# Tracing replacements in a nanobody against an OmpR/PhoB-type domain

The target was an OmpR/PhoB-type domain-containing protein from the Microgenomates group.

Target sequence: MIVERGGKQISLTKTEFDLLHFLMKNSGRVMTRETILNKIWLYSPDIESRVVDVYVGYLRKKIDKGRNNKLIQSIRGFGYTIREEKRAAVAAK

Starting nanobody, numbered sequentially like the target: QVQLQESGGGLVQAGGSLRLSCAASGSISSSNYMTWYRQAPGKQREWVATMYVGGIAMYASSVEGRFTLSRDNAKNTVYLQMNSLKPEDTAVYYCNLKVGGREYWGQGTQVTVSS

Folding the sequences together gives this model.
């Protein structure tokens, strides 16, 4: 599955694609690690929530690394969000 | 109230190109995403591509490398550039907008690719 950012093509695995899609659909909302785990991994009892952090790391490496405008933001103690909506509100200043 | 208008469909020979437009009227918050779907006669409606915030575009594998999304924020318009068209791309193309939990559909535009 192919994703573009700024006209550049980026190849994602199925899991990375589903994770990015989920975060983008919910841009501006904080998705907890547990919510992400349940949505993407169907809450398998053998999978710890740390797997969410690992895959977010993979996504950041592919879509945010080397860019000034980071899309994926960590909310310490909670989870992850897409920042674009928050930056637009702050930039109105 | 948001209204969507697709345009740019038509008849084209295989290998040709078309550019579809989906223009949204009305005031739209920045937290939105636009999706193109298509439906050929006798088939289920199929996801084609979605334009998200931050310039993120996602494509179905069936159109990878041939179709490109772009957006003109000043006109609230998303474009689908369709290159290297094939007869199997023949369908009615629908624009869909999701914003703030609401969903809007255009009326569709016919794309016909002759061999």
């Amino acid at each position: 599955m192919i994703v573009e950012r700024g006209g550049k093509q980026i190849s994602l695995t199925k899991t990375e694609f589903d994770l990015l899609h989920f975060l983008m659909k919910n841009s501006g909302r904080v998705m907890t690690r547990e919510t992400i785990l349940n949505k993407i991994w169907l809450y398998s009892p053998d999978i710890e929530s740390r797997v969410v952090d690992v895959y977010v790391g993979y996504l950041r490496k592919k879509i945010d690394k080397g860019r000034n405008n980071k899309l994926i933001q960590s909310i310490r103690g909670f989870g992850y969000t897409i920042r674009e909506e928050k930056r637009a509100a702050v930039a109105a200043k | 109230q948001v209204q969507l208008q697709e345009s740019g469909g038509g008849l084209v020979q295989a290998g040709g190109s078309l550019r579809l437009s989906c223009a949204a009227s009305g005031s739209i918050s920045s937290s939105n995403y636009m999706t193109w779907y298509r439906q050929a006669p006798g088939k289920q409606r199929e996801w084609v591509a979605t334009m998200y915030v931050g310039g993120i575009a996602m494509y179905a594998s069936s159109v990878e490398g041939r179709f490109t999304l772009s957006r003109d924020n000043a006109k609230n318009t998303v474009y689908l550039q369709m290159n290297s068209l094939k007869p199997e791309d023949t369908a009615v193309y629908y624009c869909n907008l999701k914003v703030g939990g609401r969903e809007y559909w255009g009326q569709g535009t016919q794309v016909t690719v002759s061999s």

Nothing here was measured: every structure and every effect on binding is a prediction.

## Round 1: Val53Pro/Gly54Ser

In the binder's CDR2, Val53 rested on target Glu84, while Gly54 grazed target Arg5, Leu71 and Glu84. For this variant, predicted affinity declined, and the starting design remained the baseline. Ser54 hydrogen-bonded to Glu84, but the binder shifted and its Tyr52 left target Lys25, which may have outweighed the gain.

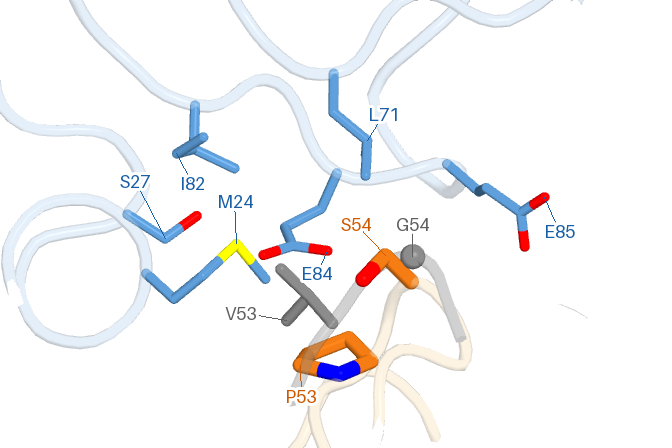
Val53Pro/Gly54Ser near target Leu71 and Glu84, with old side chains gray, new ones orange and target residues blue. Dashes in these pictures mark polar contacts in a single prediction; some don't hold up in repeat predictions, and the text doesn't count them.

## Round 2: Tyr52Asp/Gly55Ser/Ala57Leu/Tyr59Trp

Binder Tyr52 and Tyr59 hydrogen-bonded to target His21 and Glu4, respectively; Ala57 paired with Glu4 backbone to backbone, and Gly55 made little contact. The replacements basically left predicted binding as it was and were not kept. Both tyrosines' hydrogen bonds disappeared, perhaps offset by new packing, including binder Trp47 against His21.

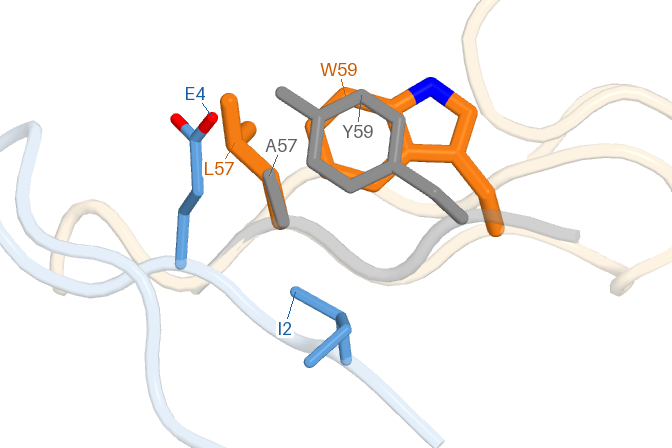
Ala57Leu/Tyr59Trp beside target Ile2 and Glu4.

## Round 3: Val53Ile/Met58Val

Binder Val53 touched target Glu84, and Met58 lay against target Val3, Phe17, Leu20 and His21. The variant was predicted to gain affinity and became the baseline. Ile53 reached target Met24, Ile82 and Arg83, while Val58 settled on target Met1, Val3 and Phe17. Isoleucine's extra carbon plausibly found more hydrophobic company, although neither replacement was tested alone.

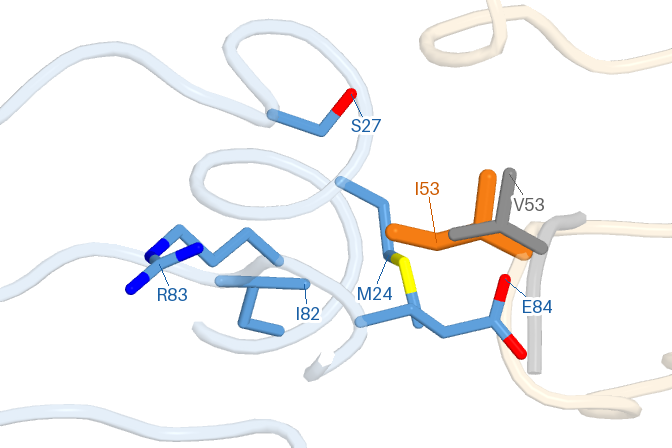
Val53Ile among target Met24, Ile82, Arg83 and Glu84.

## Round 4: Gly54Ser/Ala57Asn

Binder Gly54 skimmed target Arg5, Leu71 and Glu84, and Ala57 bonded to the backbone of target Glu4. Modelled affinity fell sharply. Asn57 added a hydrogen bond to Glu4, but the binder moved and its Ile53 lost its packing. Both Ser54 variants shifted, suggesting that this turn needed glycine's small size or flexibility.

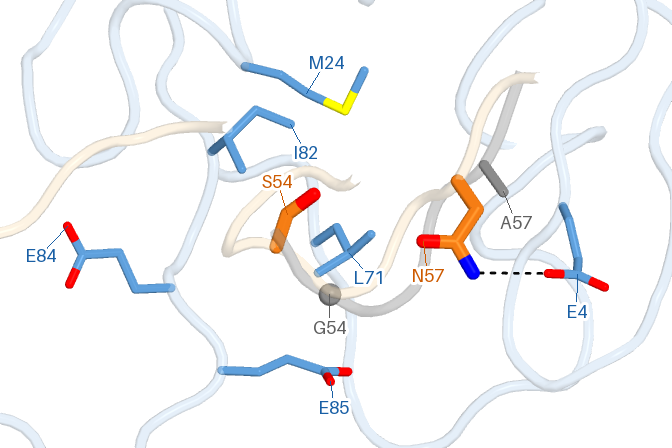
Gly54Ser/Ala57Asn with target Glu4, Met24, Leu71 and Ile82.

## Round 5: Ser31His/Tyr33Phe/Tyr52Arg/Gly55Ser

Binder Ser31 hydrogen-bonded to target Ser27, and Tyr52 to target His21; Tyr33 and Gly55 made only glancing contact. Together, the replacements greatly reduced predicted binding. No reliable bound arrangement emerged, so contacts could not explain the loss.

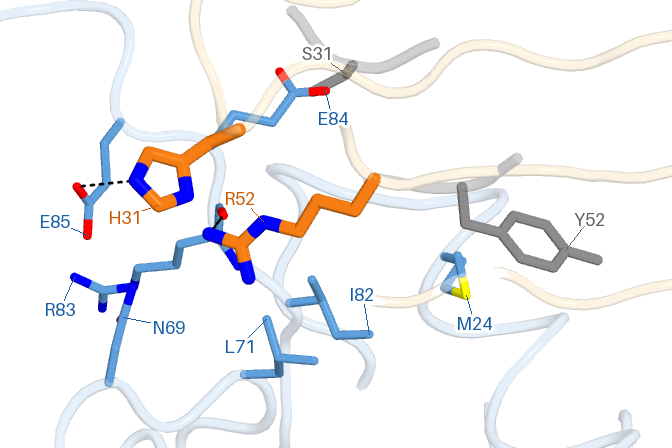
Ser31His/Tyr52Arg with target Met24, Ile82 and Glu84.

## Round 6: Tyr52Asn/Tyr59Phe

Binder Tyr52 engaged target His21 and Met24, while Tyr59 bonded to the backbone of target Ile2 and leaned on Glu4. The variant was expected to lose much of its affinity and could not be placed confidently. Losing the tyrosine hydroxyls seems an incomplete explanation, since round 2 had tolerated that on the earlier baseline.

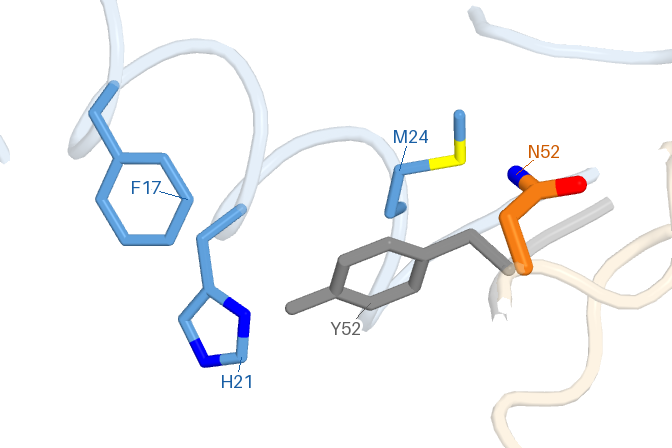
Tyr52Asn overlaid on the baseline pose, near target Phe17, His21 and Met24.

## Round 7: Ser31Thr/Gly54Arg/Ile56Pro/Tyr59Asn

Binder Ile56 nestled against target Arg5, Met24 and Leu71. Ser31 and Tyr59 bonded to target Ser27 and Ile2, while Gly54 hardly made contact. Computed affinity dropped steeply, and the binder's position was uncertain. Proline, which restricts the backbone and lacks an amide hydrogen, may have distorted the segment pairing with the target.

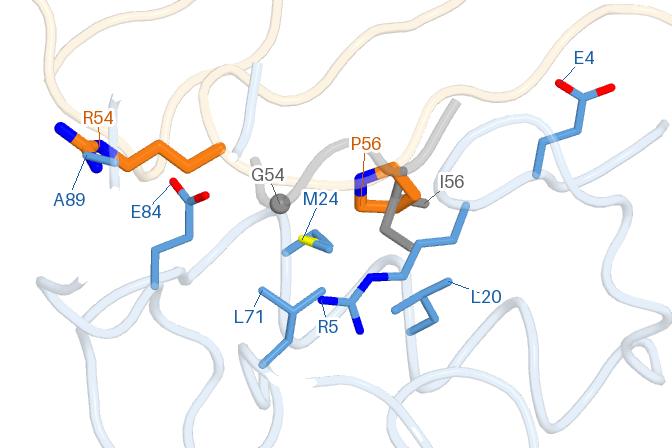
Gly54Arg/Ile56Pro overlaid on the baseline pose, near target Arg5, Met24 and Leu71.

## Round 8: Ile53Phe/Val58Tyr

Binder Ile53 sat against target Met24, Ile82 and Arg83, and Val58 against target Met1, Val3 and Phe17. Introducing the rings severely weakened predicted binding, leaving no dependable pose. They may have been too bulky together for sites that had held aliphatic side chains.

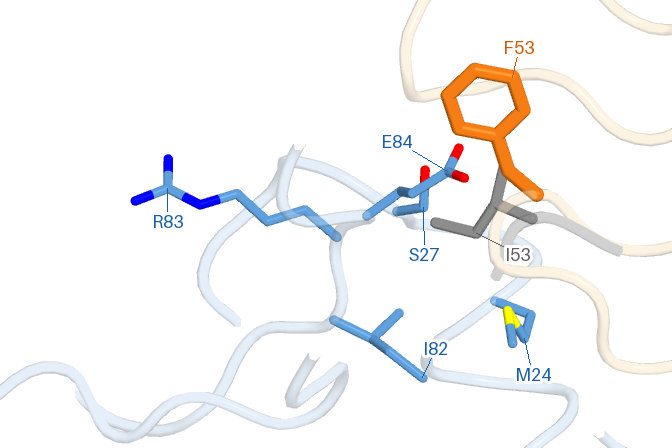
Ile53Phe with target Met24, Ile82 and Arg83.

## Round 9: Tyr52Ile/Ile53Leu

Binder Tyr52 and Ile53 shared target Met24, with the tyrosine also bonding to target His21. The variant was predicted to bind far more weakly, and its placement was unresolved. Both new residues were hydrophobic, which suggests that shape mattered too.

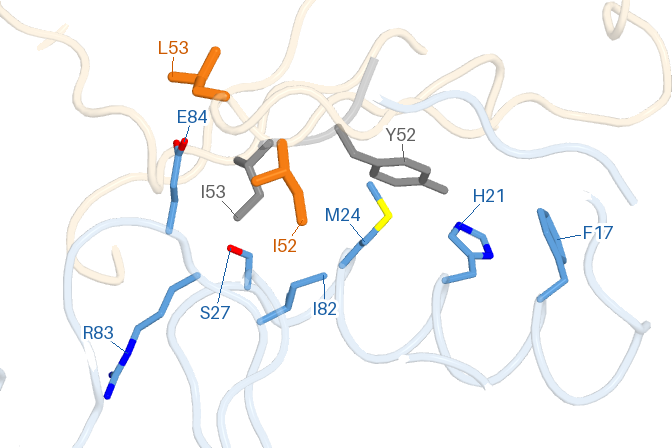
Tyr52Ile/Ile53Leu near target His21, Met24 and Ile82.

## Round 10: Ser31Tyr/Tyr59Glu

Binder Ser31 hydrogen-bonded to target Ser27, and Tyr59 lay on target Glu4. For this pair, modelled affinity declined greatly. Tyr31 found no lasting partner, and Glu59 brought a negative charge beside Glu4. Repulsion and the lost hydrogen bond probably both contributed.

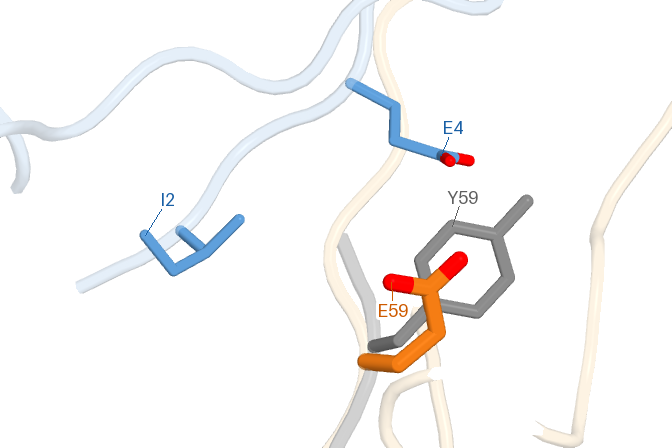
Tyr59Glu beside target Ile2 and Glu4.

## Round 11: Tyr52Phe/Ile53Leu/Gly55Tyr/Val58Phe

Binder Tyr52, Ile53 and Val58 touched target residues including His21, Ile82 and Phe17, respectively, while Gly55 brushed target Gly6. These replacements cut predicted binding substantially. Tyr55 gained a hydrogen bond to target Asn69, but Leu53 retained only target Arg83, and binder Tyr59 lost its backbone bond to target Ile2. The added bulk may have pried the paired backbones apart.

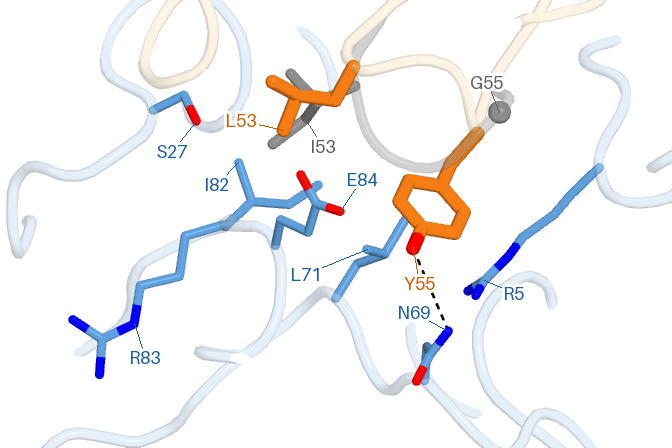
Ile53Leu/Gly55Tyr with target Asn69, Leu71, Arg83 and Glu84.

## Round 12: Tyr33Trp/Ile53Phe

Binder Tyr33 only grazed target His21 and Lys25, whereas Ile53 rested on target Met24, Ile82 and Arg83. The variant was expected to suffer a large loss of affinity. Trp33 packed along the target helix, but Phe53 missed Ile82, binder Val58 left target Met1, and the backbone bond to target Ile2 broke again. The new packing apparently came at the expense of more useful contacts.

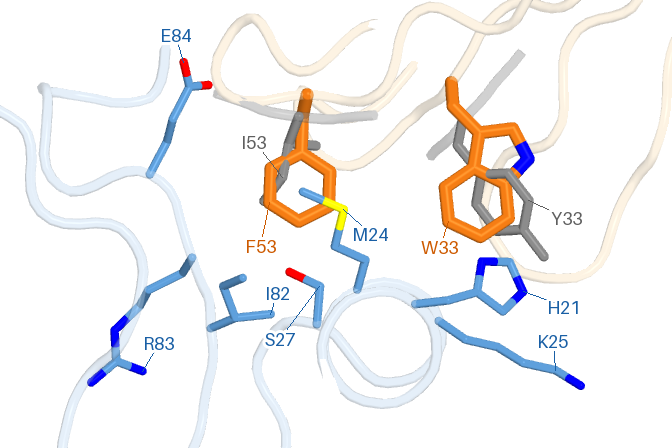
Tyr33Trp/Ile53Phe with target His21, Met24, Lys25 and Arg83.

## Round 13: Ile53Val/Ile56Pro

Binder Ile53 and Ile56 both met target Met24, with Ile56 also touching target Arg5 and Leu71. Predicted affinity fell far below the baseline, with no trustworthy pose. Val53 had been accommodated in the starting design, making Pro56, also present in round 7, the likelier cause.

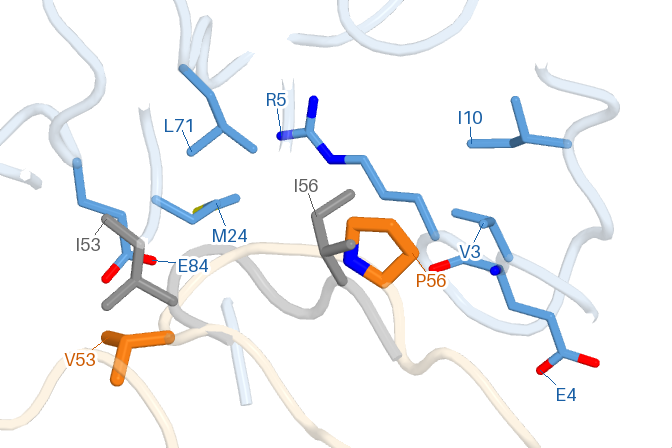
Ile53Val/Ile56Pro overlaid on the baseline pose, near target Arg5, Met24 and Leu71.

## Round 14: Tyr52Phe/Tyr59Lys

Binder Tyr52 hydrogen-bonded to target His21, and Tyr59 laid a neutral ring against target Glu4. The pair boosted predicted binding and was carried into the baseline. Phe52 packed against target His21, Met24 and Lys25, while Lys59 formed a salt bridge with Glu4 and kept the backbone bond to target Ile2. Binder Gly55 also gained a backbone bond to target Gly6. Charge complementarity probably helped, mirroring round 10, though its share was not isolated.

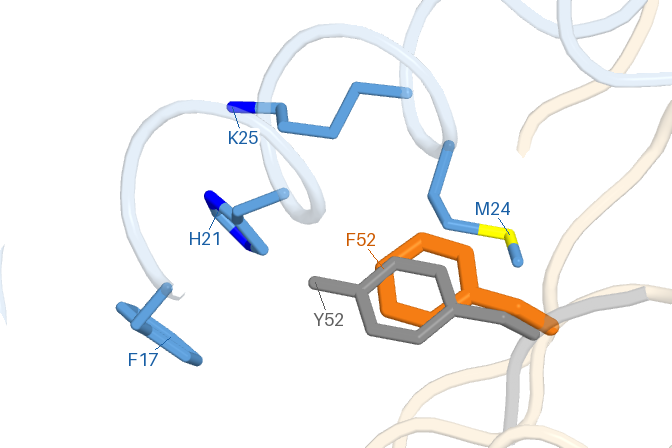
Tyr52Phe beside target Phe17, His21, Met24 and Lys25.

## Round 15: Ile28Val/Asn32Tyr/Gly55Asp/Ile56Val

Binder Ile28 had no stable contact, and Asn32 scarcely reached target Ser27. Gly55 bonded to target Gly6, and Ile56 touched target Arg5, Met24 and Leu71. The variant was predicted to gain affinity and became the baseline. Asp55 kept the backbone bond, Val56 gave up Leu71, and neither Val28 nor Tyr32 held on to the target. Binder Ser31 gained a backbone hydrogen bond to Ser27, hinting at a resettled CDR1, but the contacts explained little else.

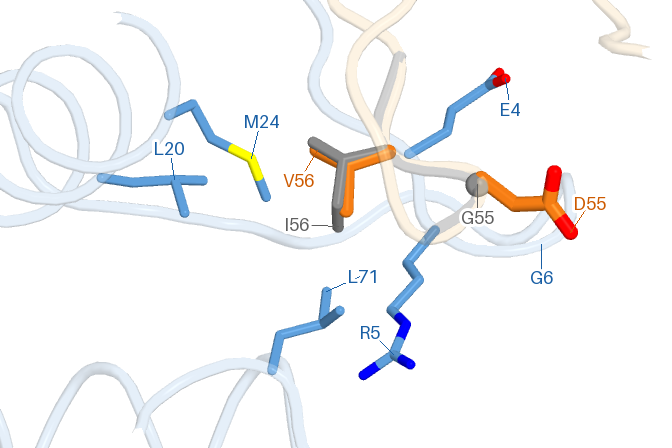
Gly55Asp/Ile56Val near target Arg5, Gly6, Met24 and Leu71.

## Round 16: Asp55Trp/Lys59Met

Binder Asp55 paired with target Gly6, and Lys59 engaged target Ile2 and Glu4. Computed affinity declined sharply, and no convincing complex formed. Methionine could not supply the salt bridge, and tryptophan may have crowded the turn.

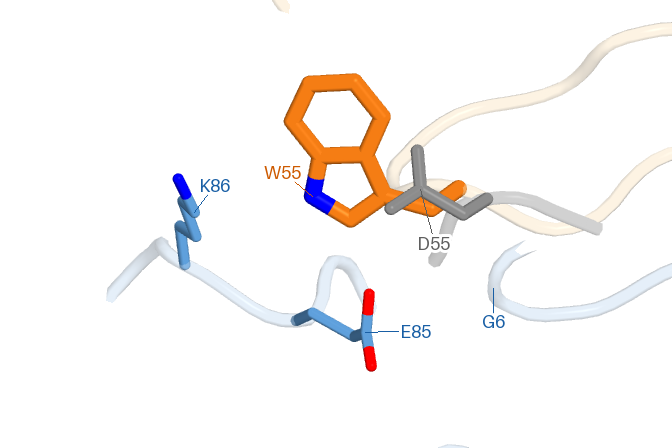
Asp55Trp with target Gly6, Glu85 and Lys86.

## Round 17: Phe52Met/Ile53Met/Asp55Gly/Lys59Glu

Binder Phe52 lay on the target helix and Ile53 on target Ser27, Ile82 and Arg83; Asp55 and Lys59 held target Gly6 and Glu4. The combination greatly reduced predicted binding and left the pose uncertain. Reversing the charge opposite Glu4 was a plausible contributor, whereas Gly55 had served in earlier baselines.

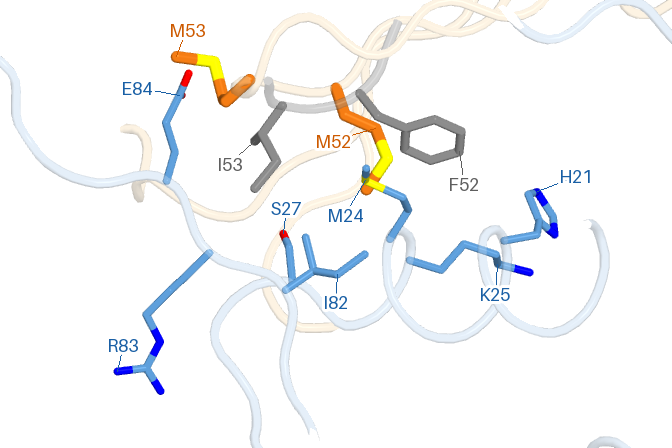
Phe52Met/Ile53Met overlaid on the baseline pose, near target His21, Met24 and Ile82.

## Round 18: Ser31Gln/Ile53Val/Asp55Pro/Ala57Glu

Binder Ser31, Asp55 and Ala57 made backbone bonds to target Ser27, Gly6 and Glu4, and Ile53 packed around target Ile82. The variant was predicted to lose considerable affinity. Backbone pairing survived, but Glu57 sat near the like-charged Glu4, Gln31 lost Ser27, and Val53 retreated to target Glu84. Repulsion and poorer packing likely combined.

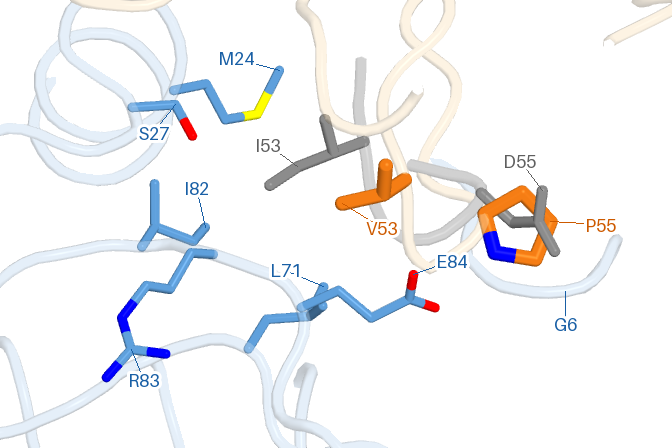
Ile53Val/Asp55Pro with target Gly6, Ile82 and Glu84.

## Round 19: Ser31Leu/Phe52Arg/Ile53Tyr/Ala57Leu

Binder Ser31 and Ala57 bonded to target Ser27 and Glu4, while Phe52 and Ile53 covered the surface around target Met24 and Ile82. Modelled affinity dropped steeply, with no reliable pose to inspect. Arg52, also present in round 5, may have been ill suited to a site bordered by target Met24 and the positive Lys25.

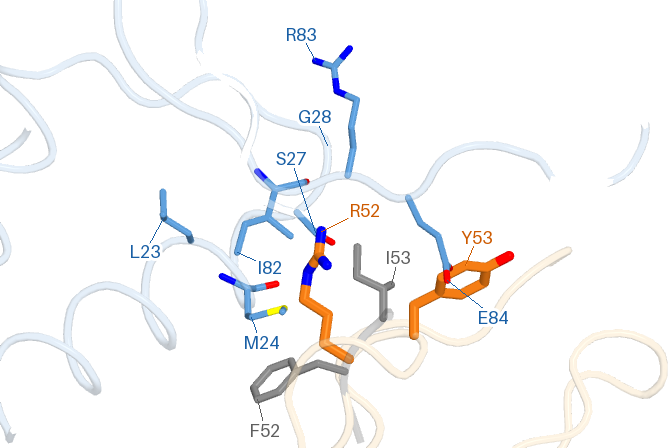
Phe52Arg/Ile53Tyr overlaid on the baseline pose, near target Met24, Ser27 and Ile82.

## What the predictions favor

The best design came from round 15 and was predicted to bind far better than the start. It carried Ile28Val/Asn32Tyr/Tyr52Phe/Val53Ile/Gly55Asp/Ile56Val/Met58Val/Tyr59Lys.

Final sequence: QVQLQESGGGLVQAGGSLRLSCAASGSVSSSYYMTWYRQAPGKQREWVATMFIGDVAVKASSVEGRFTLSRDNAKNTVYLQMNSLKPEDTAVYYCNLKVGGREYWGQGTQVTVSS

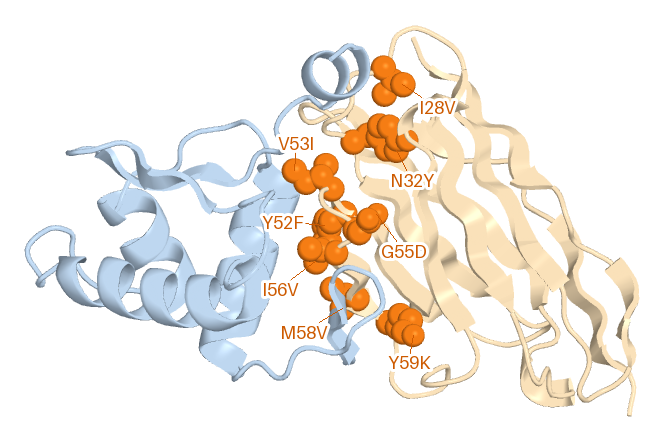
The final complex, with the target pale blue, the binder pale orange and the replaced side chains as orange spheres.

The predictions favored a CDR2 running alongside the target's first strand, with the backbones of binder positions 55, 57 and 59 bonded to target Gly6, Glu4 and Ile2. On the binder, they preferred lysine at 59 opposite target Glu4, phenylalanine at 52 against the helix, and isoleucine at 53 against target Ile82 and Arg83. Compact aliphatic residues at 56 and 58, glycine at 54 and serine at 31 rounded out the fit, supported by binder Tyr33 and the framework residues Trp47, Ser61 and Glu64.

Because replacements always came in groups, each preference is an inference. With that caution, the predictions argued against acidic residues at binder positions 57 and 59, proline at 56, arginine at 52, and aromatic rings at 53, 55 or 58, especially where extra bulk came with a loss of backbone pairing.